# Antibody side chains at the surface of a plant PDZ protein

An arginine at the end of a helix stands out in this site, with a lysine, a methionine and several prolines on nearby loops. The target is a PDZ domain-containing protein from flowering plants (Mesangiospermae), and the binder is an antibody Fv. All structures and binding effects here, however plausible, are computed predictions rather than measurements.

Target sequence: MKVWAADGLSFAVPIDSIVKIVENFKKNGRVVRPWLGLKMLDLNPMIIAQLKERSSSFPDVKNGVLVPMVTPGSPAERAGFRPGDVVVEFDGKLVESIKEIIDIMGDKVGVPFKVLVKRSNNVTVSLTVIPEEADSSR

Starting design: VH: QVELVQSGAEVKKPGESLKISCKGSGYNFTDDLIGWVRQAPGKGLEWMGIIDPEENIIRYSPSFQGQVTISADKSISTAYLQWSSLKASDTAMYYCATMPIGRLVPSYWGQGTLVTVSS VL: DIALTQPASVSGSPGQSITISCTGTSSDVGLINSVSWYQQHPGKAPKLMIYDVSKRASGVSNRFSGSKSGNTASLTISGLQAEDEADYYCSSYIFELTLTVFGGGTKLTVL

Co-folded model of the target and the binder:
């Protein structure tokens, strides 16, 4: 018996009954957090200028969300994201910030999202990413 | 005022485990990446790997993949470097350094942790 | 192979200018486009002097300057002083590999 009833029911109620009550609560009270496995950075003109100075192949963007790192084995890696990608569209909507991507994704897990990224040499790539439920240890 | 404070010097025997630490202050710990650098006595700087403490993304230099474990505990602003079984060839100075995400250059360095492994 | 090559040592007299070179082994990855330079005195941690080829880190004397030509980056120290005697490392970050590379280091002796 793992919940609660240790307080109010520890004197009378069988452990098995308490487990059933707790399992119903867990199902209804739980927050779902989607996970892609991306490190993201909001671009601004200063960062864009610095990246273009470092590499002439950096895509010609005015804003967007840079992906500096991709977690190995993640939904993002399987979808084909690469370090250096700039997210410009998420689920058919233009995005300029991480917040916009998070707002569009919401709590949706297992749902495919179409993502447009700008990649080296101004290549536009369409990716489909399926978020997984975040591991609570992360 | 950015500061990285590393754990103290270690003297160990081959086969022993070790976990050394790098505690950051004076900046938002999860805004920067943390890199680890090895310097064997009288030798140059060798890149070991990098961690993003916010997302727990870890990338190793090919030379160190499978040889060490990099980790972090963002709740106490601390990164770690860990060996399960030390070798004499692990004797070196180990540095941690911040890498601001917008620059991606090791910028502020810890004072170093000297690890001596001898029988 | 991805490497940065530096001379093992350079020397100069006080007041002179010296240059330390850093040559990339492959132009394919643009190693020289993002070169940083570090100064390391004996027993001390490295200190960032120059980043992005030519930008001085905060608090670094204008006697230190960086440049590049072709596949070689250069650190120039003008008005050489005794405290400039140290080891100097070039470094570059390879975005596609999430990897930092260091040169082998150059020992600067001030005569």
């Amino acid at each position: 018996m793992k919940v609660w009833a240790a307080d109010g029911l520890s004197f009378a109620v069988p452990i098995d009954s308490i487990v059933k009550i707790v399992e119903n609560f867990k199902k209804n009270g739980r927050v779902v957090r989607p996970w892609l496995g991306l490190k993201m950075l909001d671009l601004n003109p200063m960062i864009i200028a610095q990246l273009k100075e470092r590499s002439s192949s950096f895509p010609d963007v005015k804003n967007g969300v840079l992906v500096p790192m991709v977690t190995p084995g993640s939904p993002a890696e399987r979808a084909g994201f690469r370090p250096g990608d700039v997210v410009v569209e998420f689920d058919g909507k233009l995005v300029e910030s991480i917040k916009e991507i998070i707002d569009i994704m919401g709590d949706k897990v297992g749902v495919p999202f179409k993502v447009l990224v700008k990649r080296s040499n101004n290549v536009t790539v369409s990716l489909t990413v399926i978020p997984e439920e975040a591991d609570s240890s992360r | 005022q950015v500061e990285l404070v590393q754990s103290g010097a270690e003297v160990k025997k081959p086969g022993e485990s070790l976990k050394i630490s790098c505690k950051g202050s004076g900046y938002n710990f999860t805004d920067d990446l943390i890199g680890w650098v090895r310097q064997a006595p009288g030798k140059g700087l060798e890149w070991m790997g990098i961690i993003d403490p916010e997302e727990n993304i870890i990338r190793y230099s090919p030379s160190f993949q499978g040889q060490v474990t990099i980790s972090a505990d963002k709740s106490i602003s601390t990164a770690y470097l860990q060996w399960s079984s030390l070798k004499a060839s692990d004797t070196a100075m180990y540095y941690c350094a911040t890498m601001p995400i917008g620059r991606l250059v090791p910028s502020y360095w810890g004072q170093g942790t000297l690890v001596t492994v001898s029988s | 192979d991805i490497a940065l090559t530096q001379p093992a040592s350079v020397s100069g007299s006080p007041g002179q200018s010296i240059t330390i070179s850093c040559t990339g082994t492959s132009s394919d990855v643009g190693l020289i486009n993002s070169v940083s330079w570090y100064q390391q005195h004996p027993g001390k941690a490295p200190k960032l002097m120059i980043y992005d080829v030519s930008k001085r880190a905060s608090g670094v004397s204008n006697r230190f300057s960086g440049s590049k030509s072709g596949n070689t980056a250069s650190l120039t120290i003008s008005g050489l002083q005794a405290e400039d005697e140290a080891d100097y490392y070039c470094s570059s970050y390879i975005f596609e590999l999430t990897l930092t590379v260091f040169g082998g280091g150059t020992k600067l002796t001030v005569l």

Numbering runs sequentially along each chain, not by an antibody scheme. Binder residues are marked VH or VL, and unmarked residues, such as that arginine, R54, belong to the target. Each trial is made on and compared with the reference, the best design so far.

## The VL rim and the K39 contact

Trial 1 swaps G to D at VL position 30, in CDR-L1, where the glycine has no steady target contact. Predicted affinity rises, and this variant becomes the reference. The aspartate lightly touches R54, S55 and S56, so a negative, polar group probably suits this patch.

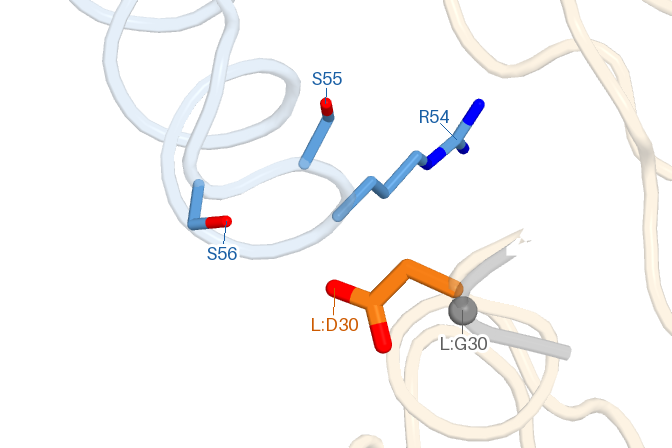
G to D at VL position 30 beside R54, S55 and S56, with the old residue gray, the new one orange and the target blue. Dashes in these pictures mark polar contacts in a single prediction; the text goes by what most predictions agree on, which may be fewer bonds.

Trial 2 swaps D to I at VH position 52, in CDR-H2. The aspartate rests against K39 and forms a salt bridge with it. Predicted binding is far weaker. No reliable pose emerges, but a hydrocarbon side chain cannot pair with the lysine's charge, which is the likely cost.

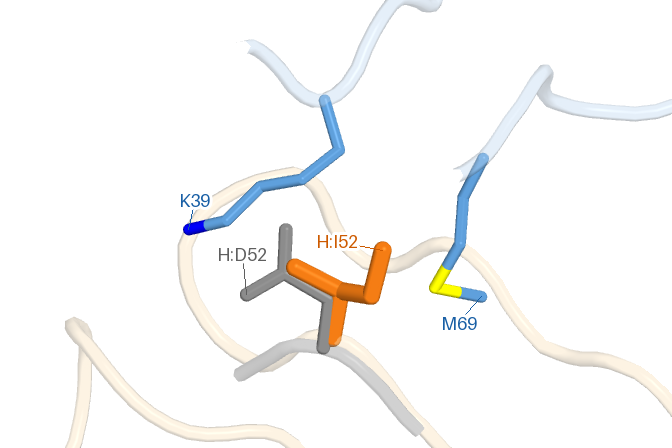
D to I at VH position 52, overlaid on the reference pose near K39 and M69.

## CDR-L3 and the R54 salt bridge

Trial 3 swaps Y to P at VL position 93, a CDR-L3 residue with no lasting target contact. Predicted affinity falls sharply, and the complex cannot be modelled with confidence. Direct contacts do not explain this; the tyrosine may support the loop's shape.

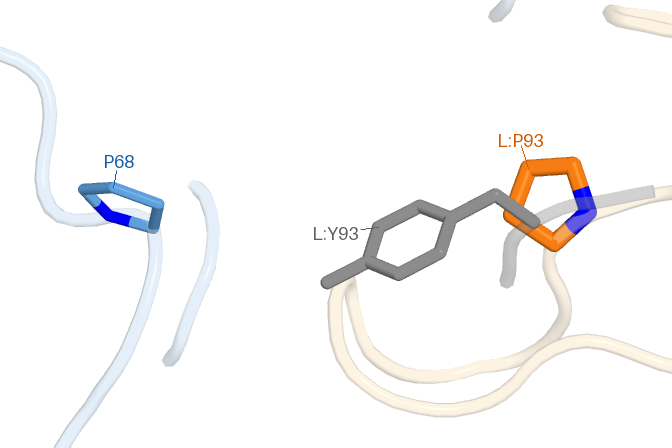
Y to P at VL position 93, overlaid on the reference pose near P68.

Trial 4 swaps D to E at VL position 52, in CDR-L2, where the aspartate forms a salt bridge with R54. The variant is expected to be a weaker binder. Glutamate keeps the charge but only grazes R54, suggesting that its extra carbon misplaces the carboxylate.

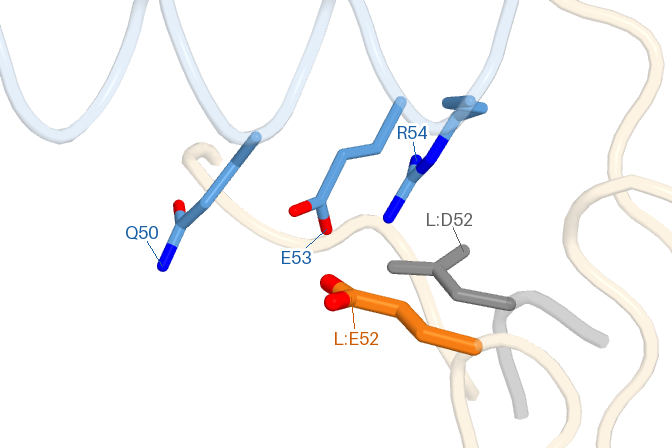
D to E at VL position 52, with Q50, E53 and R54.

Trial 5 swaps Y to D at VL position 93, again replacing the tyrosine that lacks a steady target partner. This is predicted to be very harmful, and the pose is uncertain. Two dissimilar replacements fare alike, which hints that the ring has a structural role within the antibody.

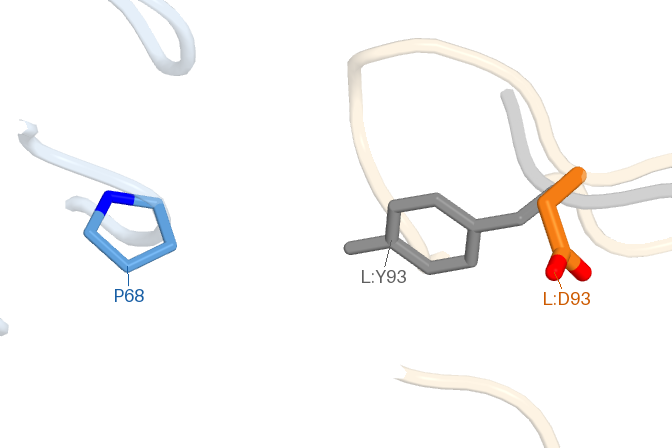
Y to D at VL position 93, overlaid on the reference pose near P68.

Trial 6 swaps D to K at VL position 52, the salt-bridge partner of R54. Predicted affinity falls steeply, leaving no dependable pose. Repulsion between the new lysine and R54 is a reasonable explanation.

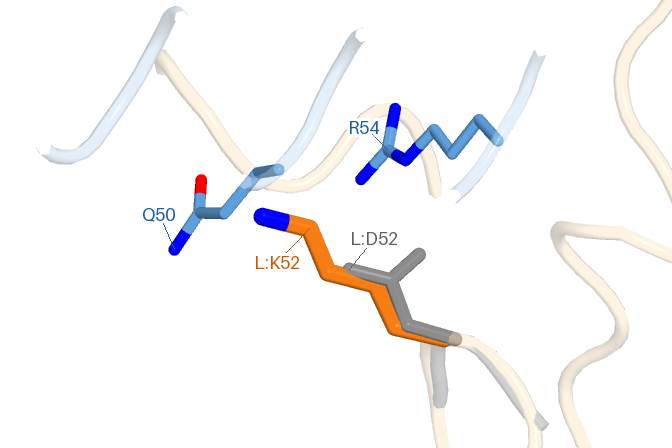
D to K at VL position 52, overlaid on the reference pose near Q50 and R54.

## The VH loops along the target's loops and helix

Trial 7 swaps I to F at VH position 57, in CDR-H2, where isoleucine lies against L38, K39, M69 and T71. The variant is expected to be a much weaker binder. Its placement is uncertain, but the rigid ring is probably too large for this space.

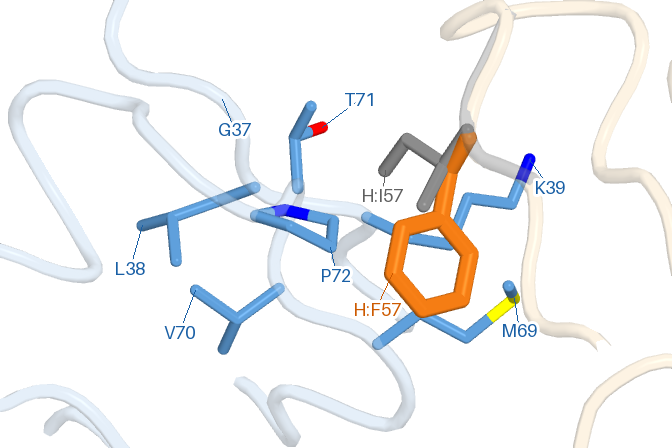
I to F at VH position 57, overlaid on the reference pose among L38, K39, M69 and T71.

Trial 8 swaps G to L at VH position 102, in CDR-H3, where glycine only brushes L41 and Q50. Predicted binding is stronger, and the swap joins the reference. Leucine packs against I47 and makes a backbone hydrogen bond to R54, while VH R103 loses its own such bond and VH I101 leaves K39. The added hydrophobic contact probably outweighs these losses.

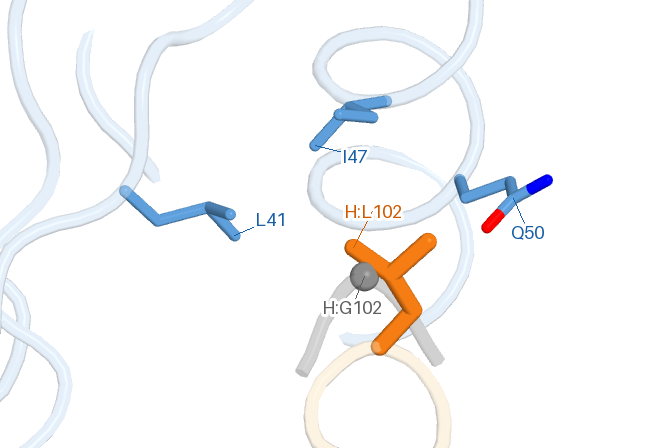
G to L at VH position 102, with L41, I47 and Q50.

Trial 9 swaps R to F at VH position 103, where the arginine just reaches R54. Predicted affinity is about the same, so the reference stays. The ring lies against Q50 and R54, and the pose shifts, bringing VH P100 onto W4 and VH L102 onto L41. These gains may be offset by lost hydrogen bonds to R54 and S55 and a lost salt bridge between VL K55 and E53.

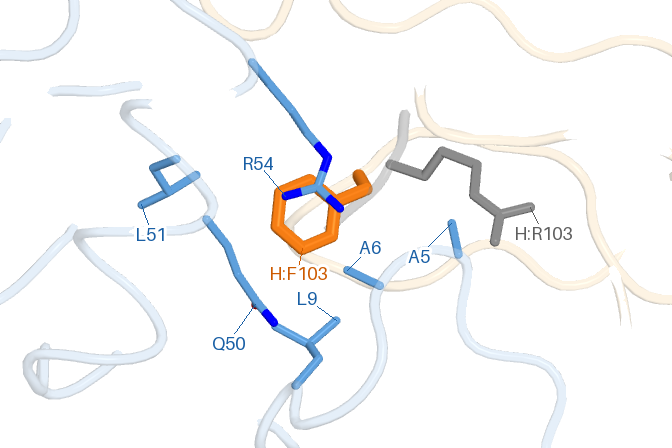
R to F at VH position 103, with Q50, L51 and R54.

## Around R54 and K39

Trial 10 swaps S to G at VL position 34, which has no steady target contact in the current reference. The swap is predicted to be harmless but brings no gain and is not kept. Glycine skims R54, and the serine side chain seems to contribute little here.

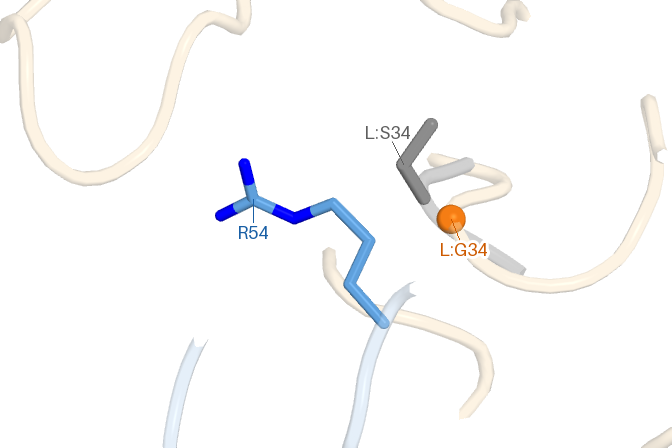
S to G at VL position 34, beside R54.

Trial 11 swaps D to E at VH position 52, the aspartate paired with K39. Predicted binding is essentially unchanged, and the reference stands. Glutamate keeps the salt bridge and also reaches M69, while VH E55 gains contact with K39. This position apparently has room for a longer acid, unlike VL position 52.

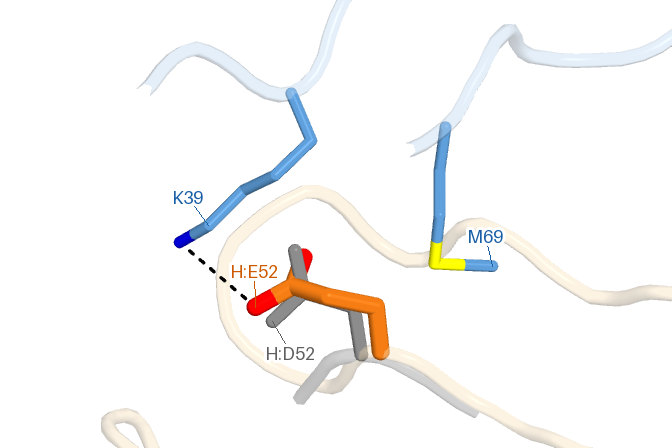
D to E at VH position 52, with K39 and M69.

Trial 12 swaps I to L at VH position 58, in CDR-H2, where isoleucine has only slight contact with P72. Predicted affinity falls. Leucine grazes M69 and P72. Elsewhere, VH E54 loses its salt bridge to K39 and VL D52 its packing against R54, although VH R103 regains its backbone bond to R54. The effect may be indirect, passing through the loop's shape.

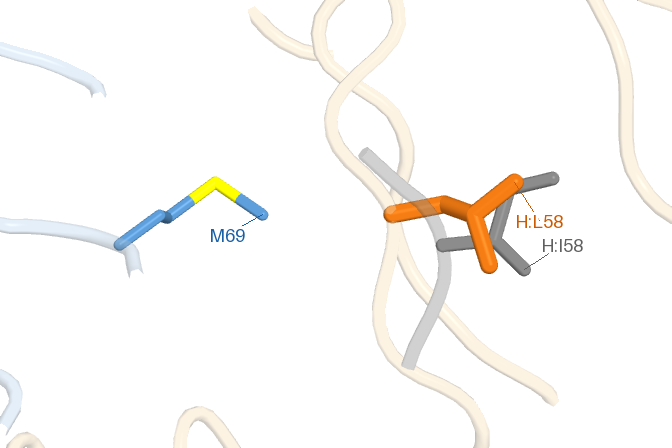
I to L at VH position 58, near M69.

Trial 13 swaps N to E at VL position 33, where asparagine rests on R54. Predicted affinity holds level, and the swap is not carried forward. Glutamate contacts S55 and hydrogen-bonds to S56, and VH R103 gains a backbone bond to R54. However, VL D30 loses its hold on S55 and VH E54 its bridge to K39, so the changes plausibly cancel.

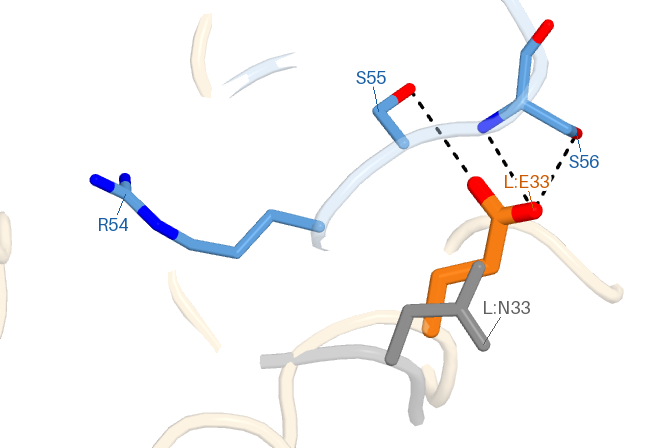
N to E at VL position 33, with R54, S55 and S56.

## The P68 surface and its charged neighbours

Trial 14 swaps F to L at VL position 95, in CDR-L3, where the ring covers L66, P68, P83 and G84. The variant is expected to be a stronger binder and becomes the reference. Leucine retains only P68 and G84. The contacts alone do not explain the gain, though a smaller side chain may sit with less strain.

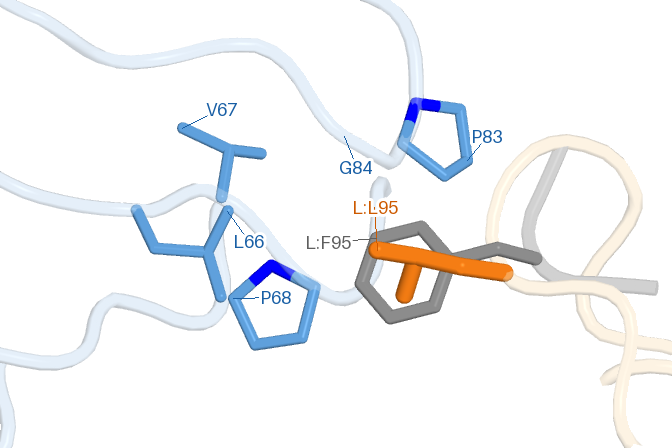
F to L at VL position 95, with L66, P68, P83 and G84.

Trial 15 swaps D to N at VH position 52, replacing the acid that pairs with K39. This is predicted to be very harmful. Asparagine lies against K39 and M69 without a salt bridge, while VH I101 gains contact with L41 and VH R103 a backbone bond to R54. Since glutamate is tolerated here and both neutral replacements are not, charge is probably what matters.

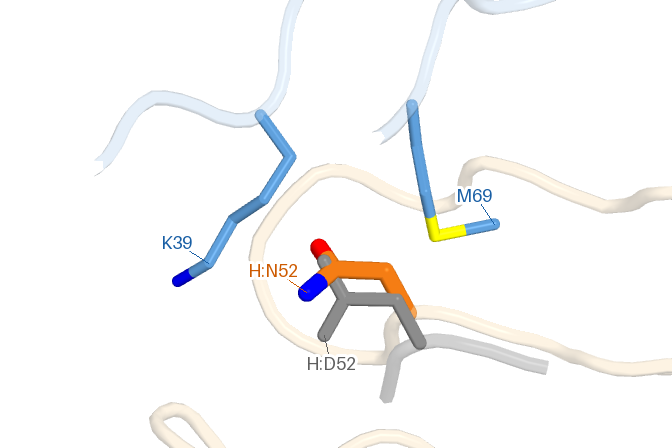
D to N at VH position 52, with K39 and M69.

Trial 16 swaps D to G at VL position 52, the acid facing R54. Predicted binding is weaker. Glycine makes no steady contact. R54 gains hydrogen bonds with VL S34 and VH R103 and loses one with VH L102, an exchange that apparently cannot replace the salt bridge.

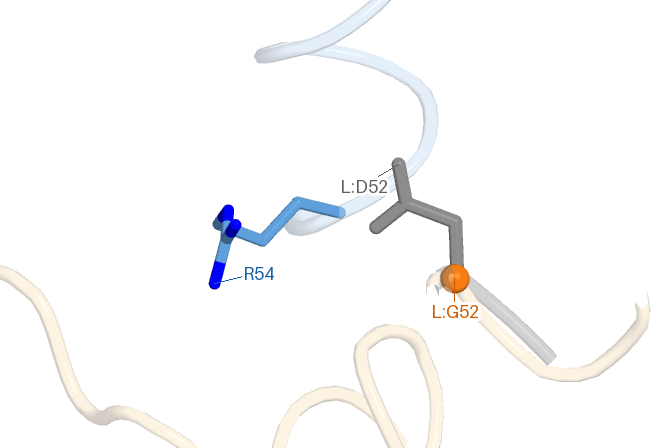
D to G at VL position 52, beside R54.

Trial 17 swaps I to A at VH position 101, in CDR-H3, where isoleucine sits against P68. Predicted affinity falls. Alanine has no lasting target contact and the pose shifts, suggesting that the larger side chain helps seat the loop.

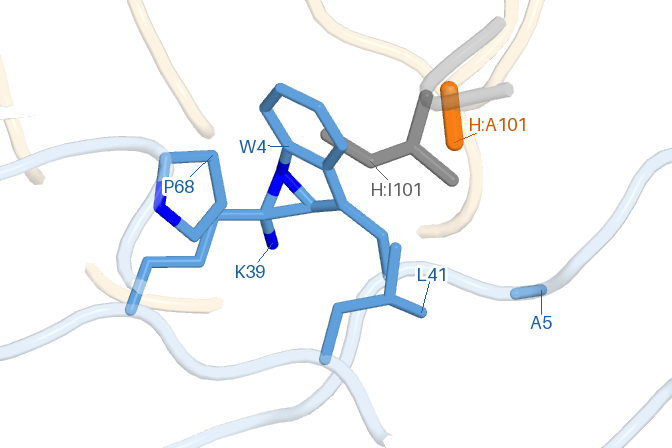
I to A at VH position 101, with K39, L41 and P68.

## The whole interface

The best design of the series combines G to D at VL position 30, G to L at VH position 102 and F to L at VL position 95. Its predicted binding is far stronger than that of the start, and its interface is modelled with confidence.

Final design: VH: QVELVQSGAEVKKPGESLKISCKGSGYNFTDDLIGWVRQAPGKGLEWMGIIDPEENIIRYSPSFQGQVTISADKSISTAYLQWSSLKASDTAMYYCATMPILRLVPSYWGQGTLVTVSS VL: DIALTQPASVSGSPGQSITISCTGTSSDVDLINSVSWYQQHPGKAPKLMIYDVSKRASGVSNRFSGSKSGNTASLTISGLQAEDEADYYCSSYILELTLTVFGGGTKLTVL

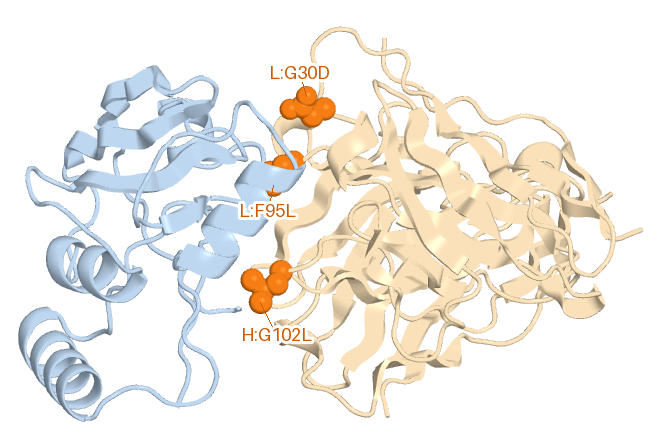
The final complex, with the target pale blue, the binder pale orange and the side chains that differ from the start as orange spheres.

The predictions favor an acid opposite each of K39 and R54. For K39, VH position 52 can be aspartate or glutamate, with VH E54 supplying another salt bridge. For R54, aspartate is the best residue tried at VL position 52. An aspartate is also favored at VL position 30, where it hydrogen-bonds to S56 in the final model.

For packing, the predictions favor medium-sized aliphatic side chains: VH I57 against K39, M69 and T71, VH I101 on P68, VH L102 on I47, and VL L95 on P68 and G84.

They argue against neutral residues at position 52 of either chain, a positive or longer side chain at VL position 52, a bulky ring at VH position 57 and a shortened side chain at VH position 101. They also favor keeping VL Y93 and VH I58, even though these residues have little or no contact with the target.